How can a small helical protein cover a patch of nonpolar and aromatic side chains while accommodating the charges around it? That is the problem posed by this site on the plasmid replication, integration and excision activator from Actinomycetes.

Target sequence: MAIKGAIPVRFEDVFPHGAYAVNVTPVLDFERSKGGAQVQARDRVTNDPVWAVEVYDADSEVRHQDRSVKVKIAAAQQPVLPDAMPGLPFRPIEFERMTVRPYVTDKGRLAYSYSARGVKTPGGKPAPAAASAKGQG

Starting minibinder, 64 residues: DAAEALREFLAELEEVLGSSGRDRSSERHYRIFTRALERMAASGNAEELKANIAYTEELLEAVR

Backbone model:
Amino acid sequence: MAIKGAIPVRFEDVFPHGAYAVNVTPVLDFERSKGGAQVQARDRVTNDPVWAVEVYDADSEVRHQDRSVKVKIAAAQQPVLPDAMPGLPFRPIEFERMTVRPYVTDKGRLAYSYSARGVKTPGGKPAPAAASAKGQG
Amino acid sequence: DAAEALREFLAELEEVLGSSGRDRSSERHYRIFTRALERMAASGNAEELKANIAYTEELLEAVR
């Protein structure tokens, strides 16, 4: 069973103007990380460690304070961010098989969490390792 | 009828969030969420739609 409440959503519907990657951090298990230990959260289905890819929405019409969005990815290894554009500090990024999941904050308000199964370079090809795997019969 | 069930749910959702003072900064994500539900209904994925409606209704208990 997929994560309860996670609904497939198109990347272009979430980021119609694209997104730039800022950082990747481990998502910590709050309950198990008390007392100073840093215990990374794990996906309930795959048991892979969970990472947060922080992106900045490229839409200039979105208020500055609303542009930062985190997209969670369960993966055995830390996701590798796309290279920065030549001469610029921007890392264009897209997400594969995104979902949106509503939840309630500590203040009793409805909020929305985004997840994905992977990352890619806009318009880019699959990773070389995946391509070499396809060549075996 | 999945489309009718969704329309009834979206009306309930708008009523609850409107009465609880829904934040303008979350409006963009709300629309993304409701559009995703509409796409699910249009694709004929009735079982998954029903499960996600039930999940969200549980959340609304905490919002009221």

Every structure and binding effect described here, however plausible, is computed rather than measured. Each round mutates the working design, the best binder so far, and its mutations carry forward only where stated.

Round 1. Should Ile32→Met + Ala36→Thr + Tyr55→Ile + Thr56→Lys be considered a gain-of-binding variant?

Result: No, predicted binding falls sharply. Binder Tyr55 originally hydrogen-bonds to target Arg101 and the Pro102 backbone, while binder Ile32 and Ala36 cover target valines. The variant cannot be placed reliably. Losing the tyrosine may matter, but no mutation is isolated.

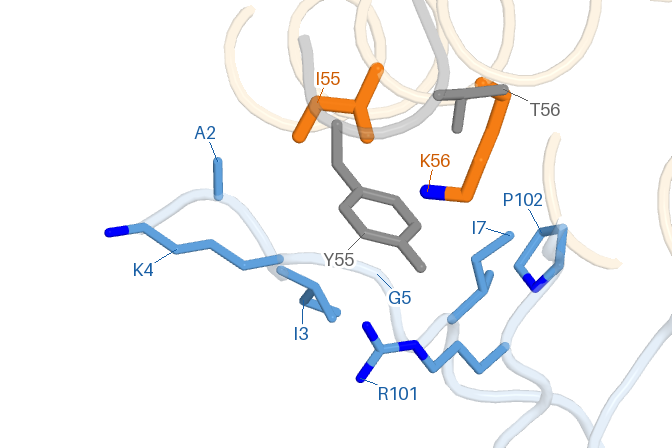
Tyr55→Ile + Thr56→Lys, with old side chains gray, new ones orange, and target residues including Lys4, Arg101 and Pro102 blue. Each close-up shows one of several predicted models, with close polar atoms joined by dashes; the discussion ignores those that don't recur across predictions.

Round 2. Is binding impaired by Arg39→Leu + Val63→Glu?

Result: Yes, severely, the prediction says, and no dependable complex emerges. Leucine cannot keep binder Arg39's salt bridge to target Asp13, and glutamate may bring an unwelcome charge near target Val104 and Leu110.

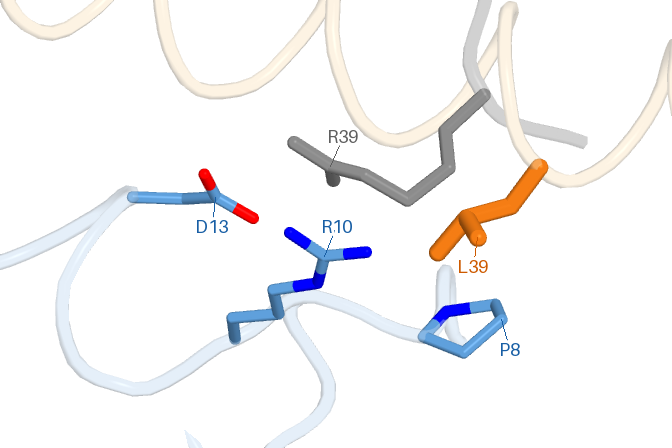
Arg39→Leu beside target Pro8, Arg10 and Asp13.

Round 3. Is binding preserved in the Arg39→Asn + Leu59→Val variant?

Result: No, it is predicted to be reduced. The salt bridge to target Asp13 disappears. Where leucine spans target Pro102, Tyr103, Val104 and Leu110, the shorter valine rests only on Tyr103.

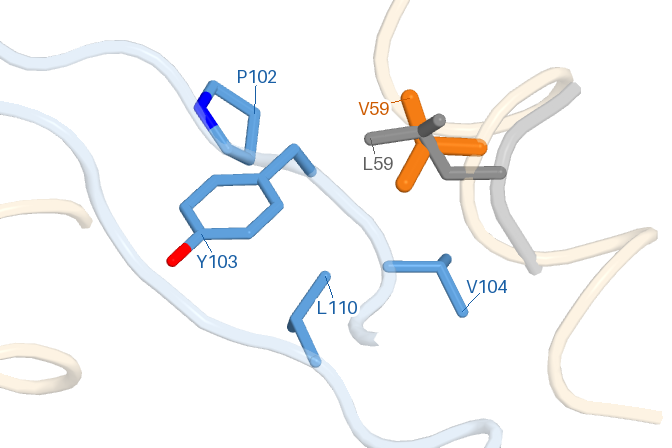
Leu59→Val with target Pro102, Tyr103, Val104 and Leu110.

Round 4. If we make Leu17→Ile + His29→Trp + Tyr55→Trp, do we lose affinity?

Result: Yes, computed affinity falls steeply. Both tryptophans still meet the target, but the hydrogen bonds to its Tyr114, Arg101 and Pro102 are gone, and the isoleucine only grazes target Leu110. Larger rings apparently do not repay these losses.

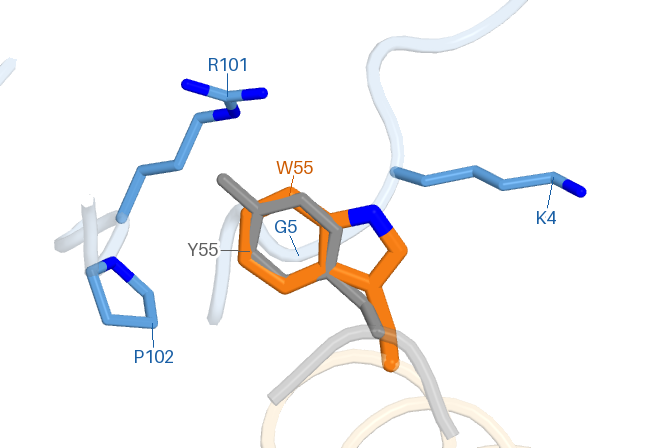
Tyr55→Trp with target Lys4, Gly5, Arg101 and Pro102.

Round 5. Should Gly18→Glu + Ser20→Gln + Ala62→Glu be considered a gain-of-binding variant?

Result: Yes, it gains predicted binding and becomes the working design. Binder Ser20 has no steady partner, whereas Gln20 hydrogen-bonds to the target's Gly108 backbone and, through its own backbone, to target Arg109. Glutamine's reach plausibly helps, though it is not tested alone. Binder Glu18 makes no lasting contact, and Glu62 lies on target Val104 as the alanine does.

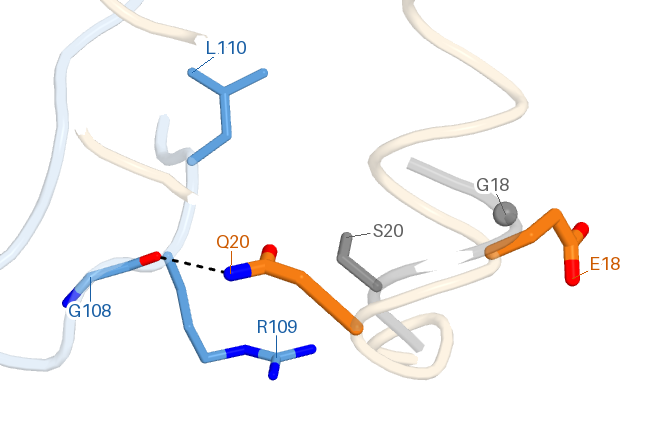
Ser20→Gln + Gly18→Glu with target Gly108, Arg109 and Leu110.

Round 6. Is binding impaired by Arg28→Lys + Met40→Phe + Asn52→Met?

Result: Yes, predicted binding is greatly impaired, and the binder's placement becomes uncertain. Binder Arg28 engages both target Asp57 and the Asp66 backbone, which lysine's single amine may struggle to do. The other mutations, both near target Ile7, could also contribute.

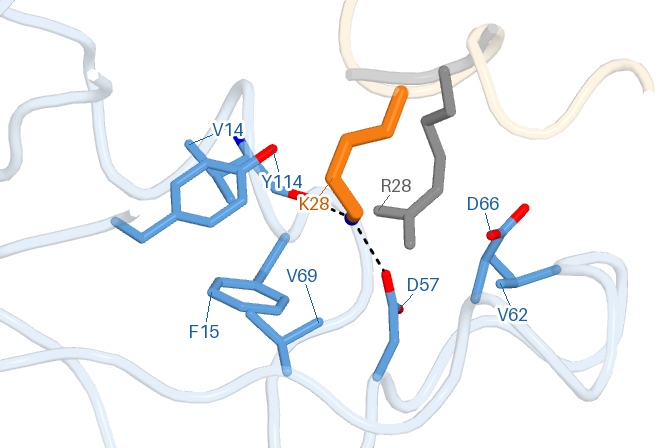
Arg28→Lys among target residues including Asp57, Asp66 and Tyr114.

Round 7. Is binding preserved in the Arg24→Tyr + Ser26→Ala variant?

Result: No, modelled binding is reduced. Binder Arg24 leans on target Arg63 despite their like charges. Tyrosine removes that repulsion but also the contact, and binder Ser25 loses its hydrogen bond to the same arginine. Binder position 26 gives up a faint touch on target Tyr112.

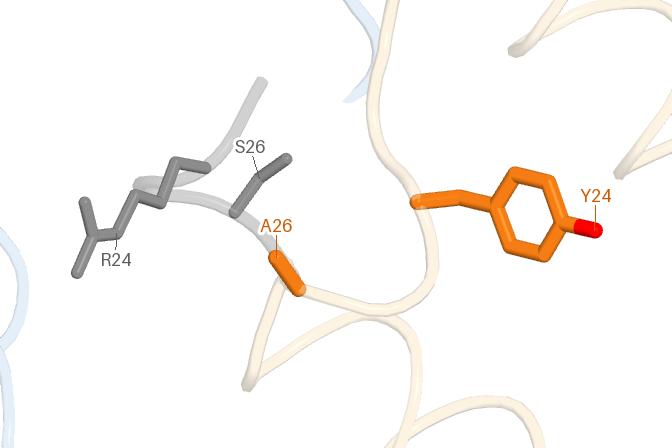
Arg24→Tyr + Ser26→Ala, with the old binder overlaid on the new pose and no target residue near enough to draw.

Round 8. If we make Arg24→Tyr + Arg28→Trp + Arg39→Gly + Glu48→Met, do we lose affinity?

Result: Yes, predicted affinity falls. Binder Trp28 settles on target Val14 and Pro16, giving up arginine's salt bridge to target Asp57. Binder positions 24 and 39 disengage, and the methionine only brushes target Pro8.

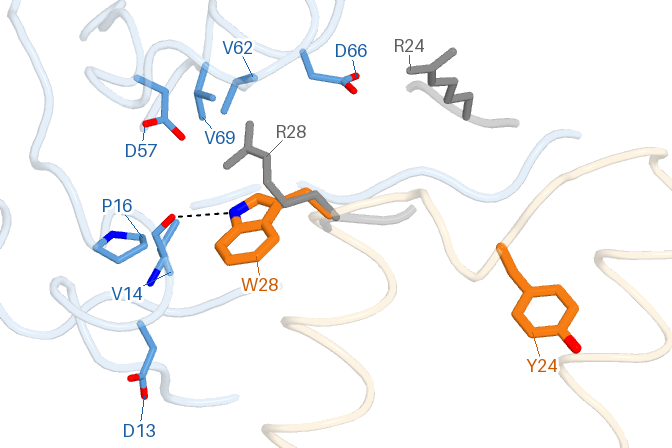
Arg28→Trp + Arg24→Tyr with target residues including Val14, Pro16 and Asp57.

Round 9. Should Ser25→Ala + Asn52→Ser be considered a gain-of-binding variant?

Result: No, the predicted effect is neutral. Binder Ser25's hydrogen bonds to target Arg63 and Asp66 vanish, and binder position 52 loosens from target Ile7. These contacts may be worth little, or new packing on target Val9 and Val62 may compensate.

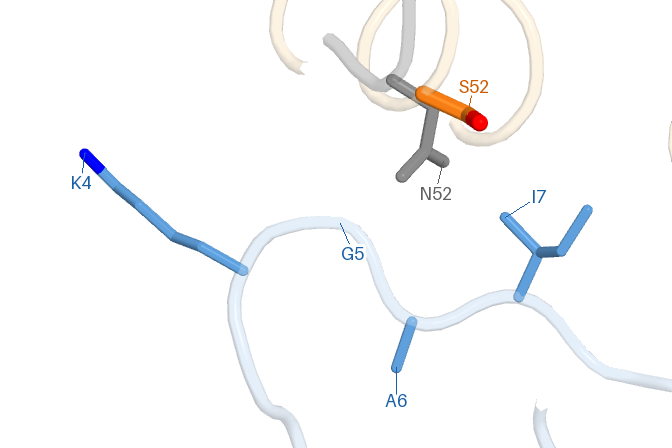
Asn52→Ser beside target Lys4, Gly5, Ala6 and Ile7.

Round 10. Is binding impaired by Leu13→Ile + Gln20→Glu + His29→Tyr?

Result: Yes, modelled binding is badly impaired. The glutamate makes neither of glutamine's bonds to target Gly108 and Arg109, perhaps partly because its side chain cannot donate a hydrogen bond. The tyrosine trades target Tyr114 for Val100 and Pro102, and binder position 13 loses its marginal contact with target Leu110.

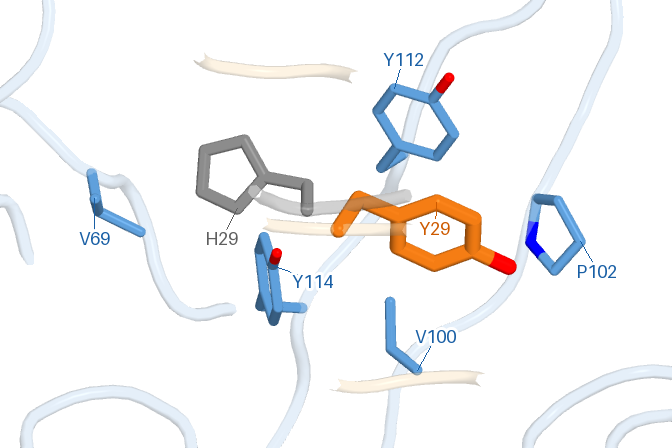
His29→Tyr with target Val69, Val100, Pro102, Tyr112 and Tyr114.

Round 11. Is binding preserved in the Asp23→Ser + Ser25→Ala + His29→Phe + Ile32→Ala variant?

Result: Preserved and improved, by prediction, so all four mutations join the working design. Binder Phe29 gives up histidine's hydrogen bond to target Tyr114 and nestles against target Val100, Pro102 and Tyr112. Tyrosine reaches the same residues in round 10, so this patch may prefer a ring without a hydroxyl, although the accompanying mutations differ. Binder Ala32 meets target Val9 and Asp13 as well as Val14, suggesting a closer approach. Binder Ala25 exchanges hydrogen bonds for packing on target Tyr112, and binder Ser23 has no steady partner.

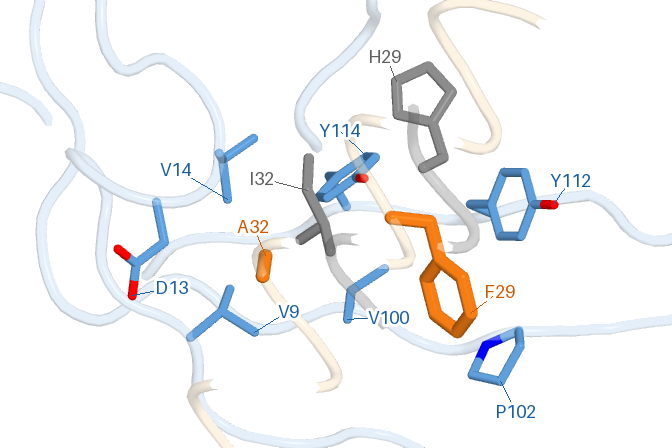
His29→Phe + Ile32→Ala with target residues including Val9, Val14, Val100, Pro102 and Tyr112.

Round 12. If we make Arg24→Leu + Asn52→Ser, do we lose affinity?

Result: Yes, expected affinity drops sharply. Binder Arg24 now hydrogen-bonds to the target's Glu61 backbone and lies against its Val62 and Asp66, and leucine keeps none of this. Since Asn52→Ser is tolerated in round 9, the leucine is the likelier cause.

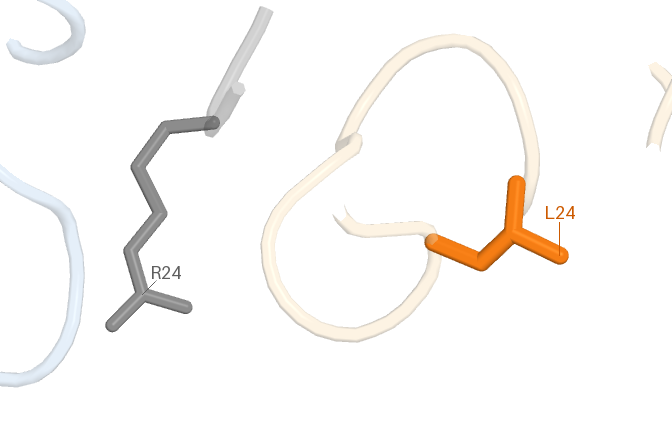
Arg24→Leu, with the old binder superimposed on the new pose and no target residue within drawing distance.

Round 13. Should Ser19→Glu + Gln20→Asn + Leu60→Phe be considered a gain-of-binding variant?

Result: No, it loses predicted binding. Asparagine keeps the amide but seems too short for glutamine's hydrogen bonds to the backbone of target Gly108 and Leu110. Neither of the other new residues holds a target contact.

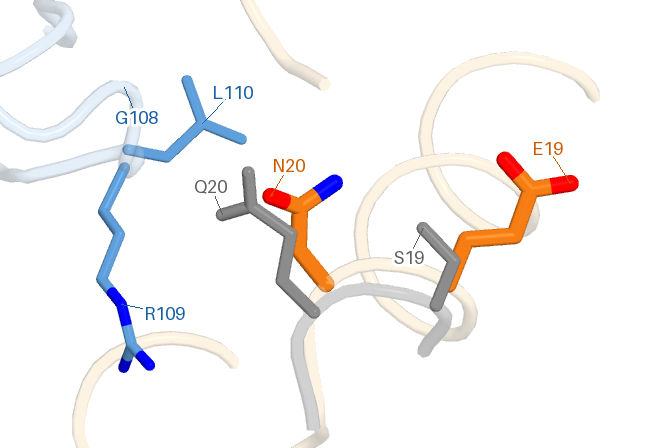
Gln20→Asn + Ser19→Glu with target Gly108, Arg109 and Leu110.

Round 14. Is binding impaired by Gln20→Tyr + Arg28→Trp?

Result: Yes, a large loss is predicted. The tyrosine keeps a hydrogen bond to target Leu110 but not those to Gly108 and Arg109. The tryptophan hydrogen-bonds to target Asp57 but, being uncharged, cannot form arginine's salt bridge.

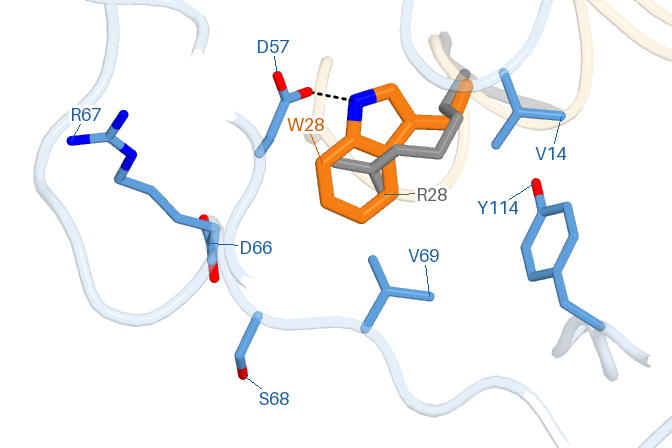
Arg28→Trp among target residues including Asp57, Arg67 and Val69.

Round 15. Is binding preserved in the Asp1→Ser + Arg24→Gly variant?

Result: Preserved and improved in the model, and both mutations enter the working design. Binder Gly24 replaces arginine's contacts with a hydrogen bond from its backbone to target Asp66, and binder Arg28 gains packing on target Val69. Binder position 1 has no steady contact either way, so glycine probably matters more, perhaps by letting the second helix sit closer.

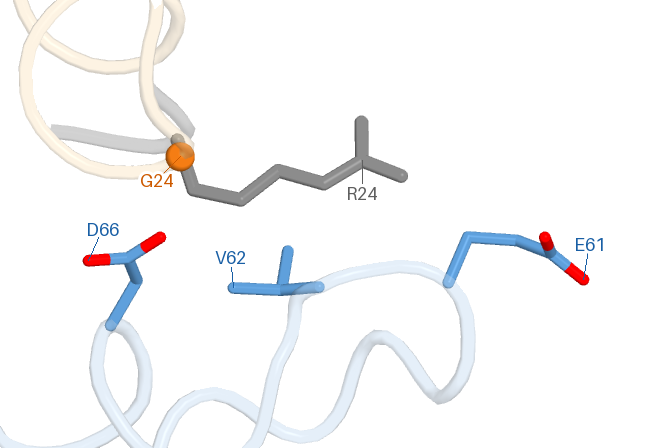
Arg24→Gly beside target Glu61, Val62 and Asp66.

Round 16. If we make Gly24→Ala + Arg35→Lys + Asn52→Ser, do we lose affinity?

Result: No, predicted affinity is about the same, and the working design stands. Alanine swaps glycine's hydrogen bond for packing on target Val62 and Asp66. Lysine maintains the salt bridge to target Asp13, while serine eases away from target Ile7.

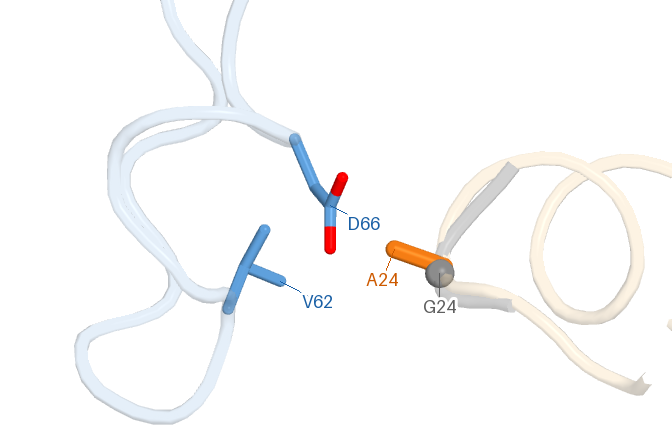
Gly24→Ala beside target Val62 and Asp66.

Round 17. Should Gln20→Trp + Ala25→Tyr be considered a gain-of-binding variant?

Result: No, computed binding is essentially unchanged. Tryptophan stays against target Arg109 but forfeits glutamine's hydrogen bonds. Tyrosine, replacing a scarcely engaged alanine, bonds to the backbone of target Gln65 and Ser68, so a gain may offset a loss.

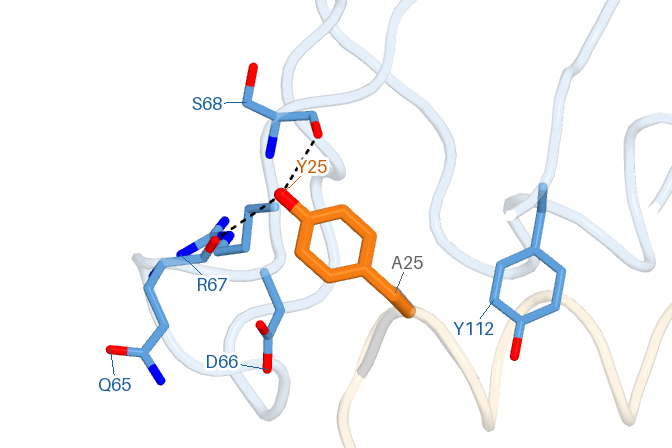
Ala25→Tyr with target Gln65, Asp66, Arg67, Ser68 and Tyr112.

Round 18. Is binding impaired by Ser23→His + Ala25→Tyr + Ala36→Trp + Glu48→Trp?

Result: Yes, predicted binding is heavily impaired. The tyrosine bonds to target Gln65, both tryptophans add packing around target Pro8, and the histidine only skims target Asp66. Binder Ala32 loses target Val14, hinting that bulk props the helix away, but the contacts do not explain so large a drop.

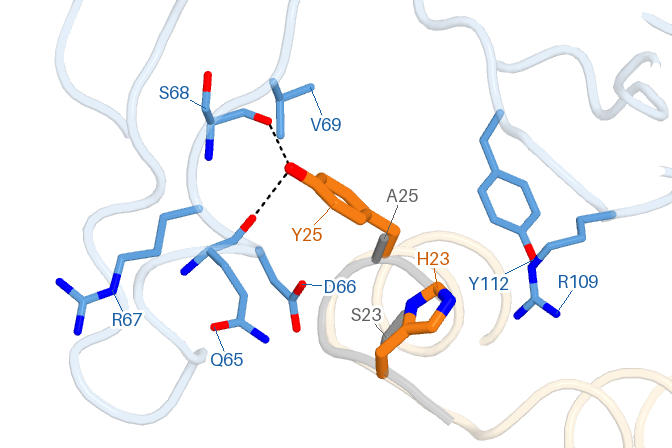
Ala25→Tyr + Ser23→His with target residues including Gln65, Asp66 and Tyr112.

The best design overall comes from round 15 and also carries the mutations of rounds 5 and 11. Its interface is modelled with confidence, and it is predicted to bind far better than the starting design.

Final sequence: SAAEALREFLAELEEVLESQGRSGASERFYRAFTRALERMAASGNAEELKANIAYTEELLEEVR

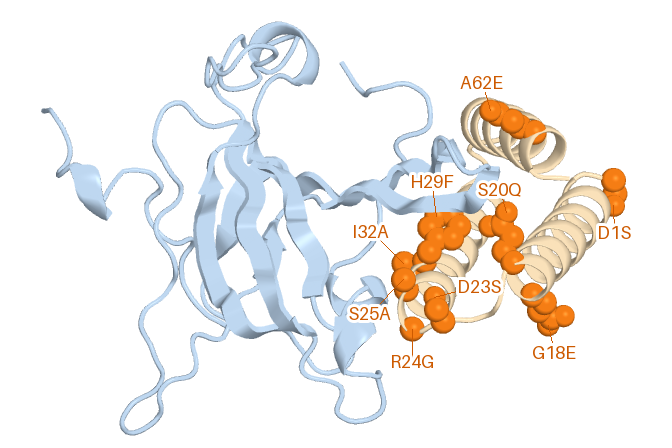
The whole final complex, with the target pale blue, the binder pale orange and side chains that differ from the start as orange spheres.

What does this target want from a binder? Because mutations come in groups, single-position preferences are inferences. The predictions favor a nonpolar center: binder Phe29 on target Val100, Pro102 and Tyr112, a small binder Ala32 against target Val9 and Val14, and binder Phe33, Ala36, Leu37 and Met40 around target Ile7. On the binder's third helix, they favor keeping Tyr55 against target Pro102, and Leu59 and Val63 over target Val104 and Leu110.

Around that center, they favor well-placed polar groups: binder Gln20 reaching the target backbone at Gly108 and Leu110, binder Arg28 paired with target Asp57, and positive charges at binder positions 35 and 39 facing target Asp13. Glycine or alanine suits binder position 24, next to target Asp66.

The predictions argue against replacing binder Arg28, Arg39 or Tyr55 or shortening Leu59. They also disfavor designs with leucine or tyrosine at binder position 24, tryptophan or tyrosine at 29, or anything bulkier than alanine at 36.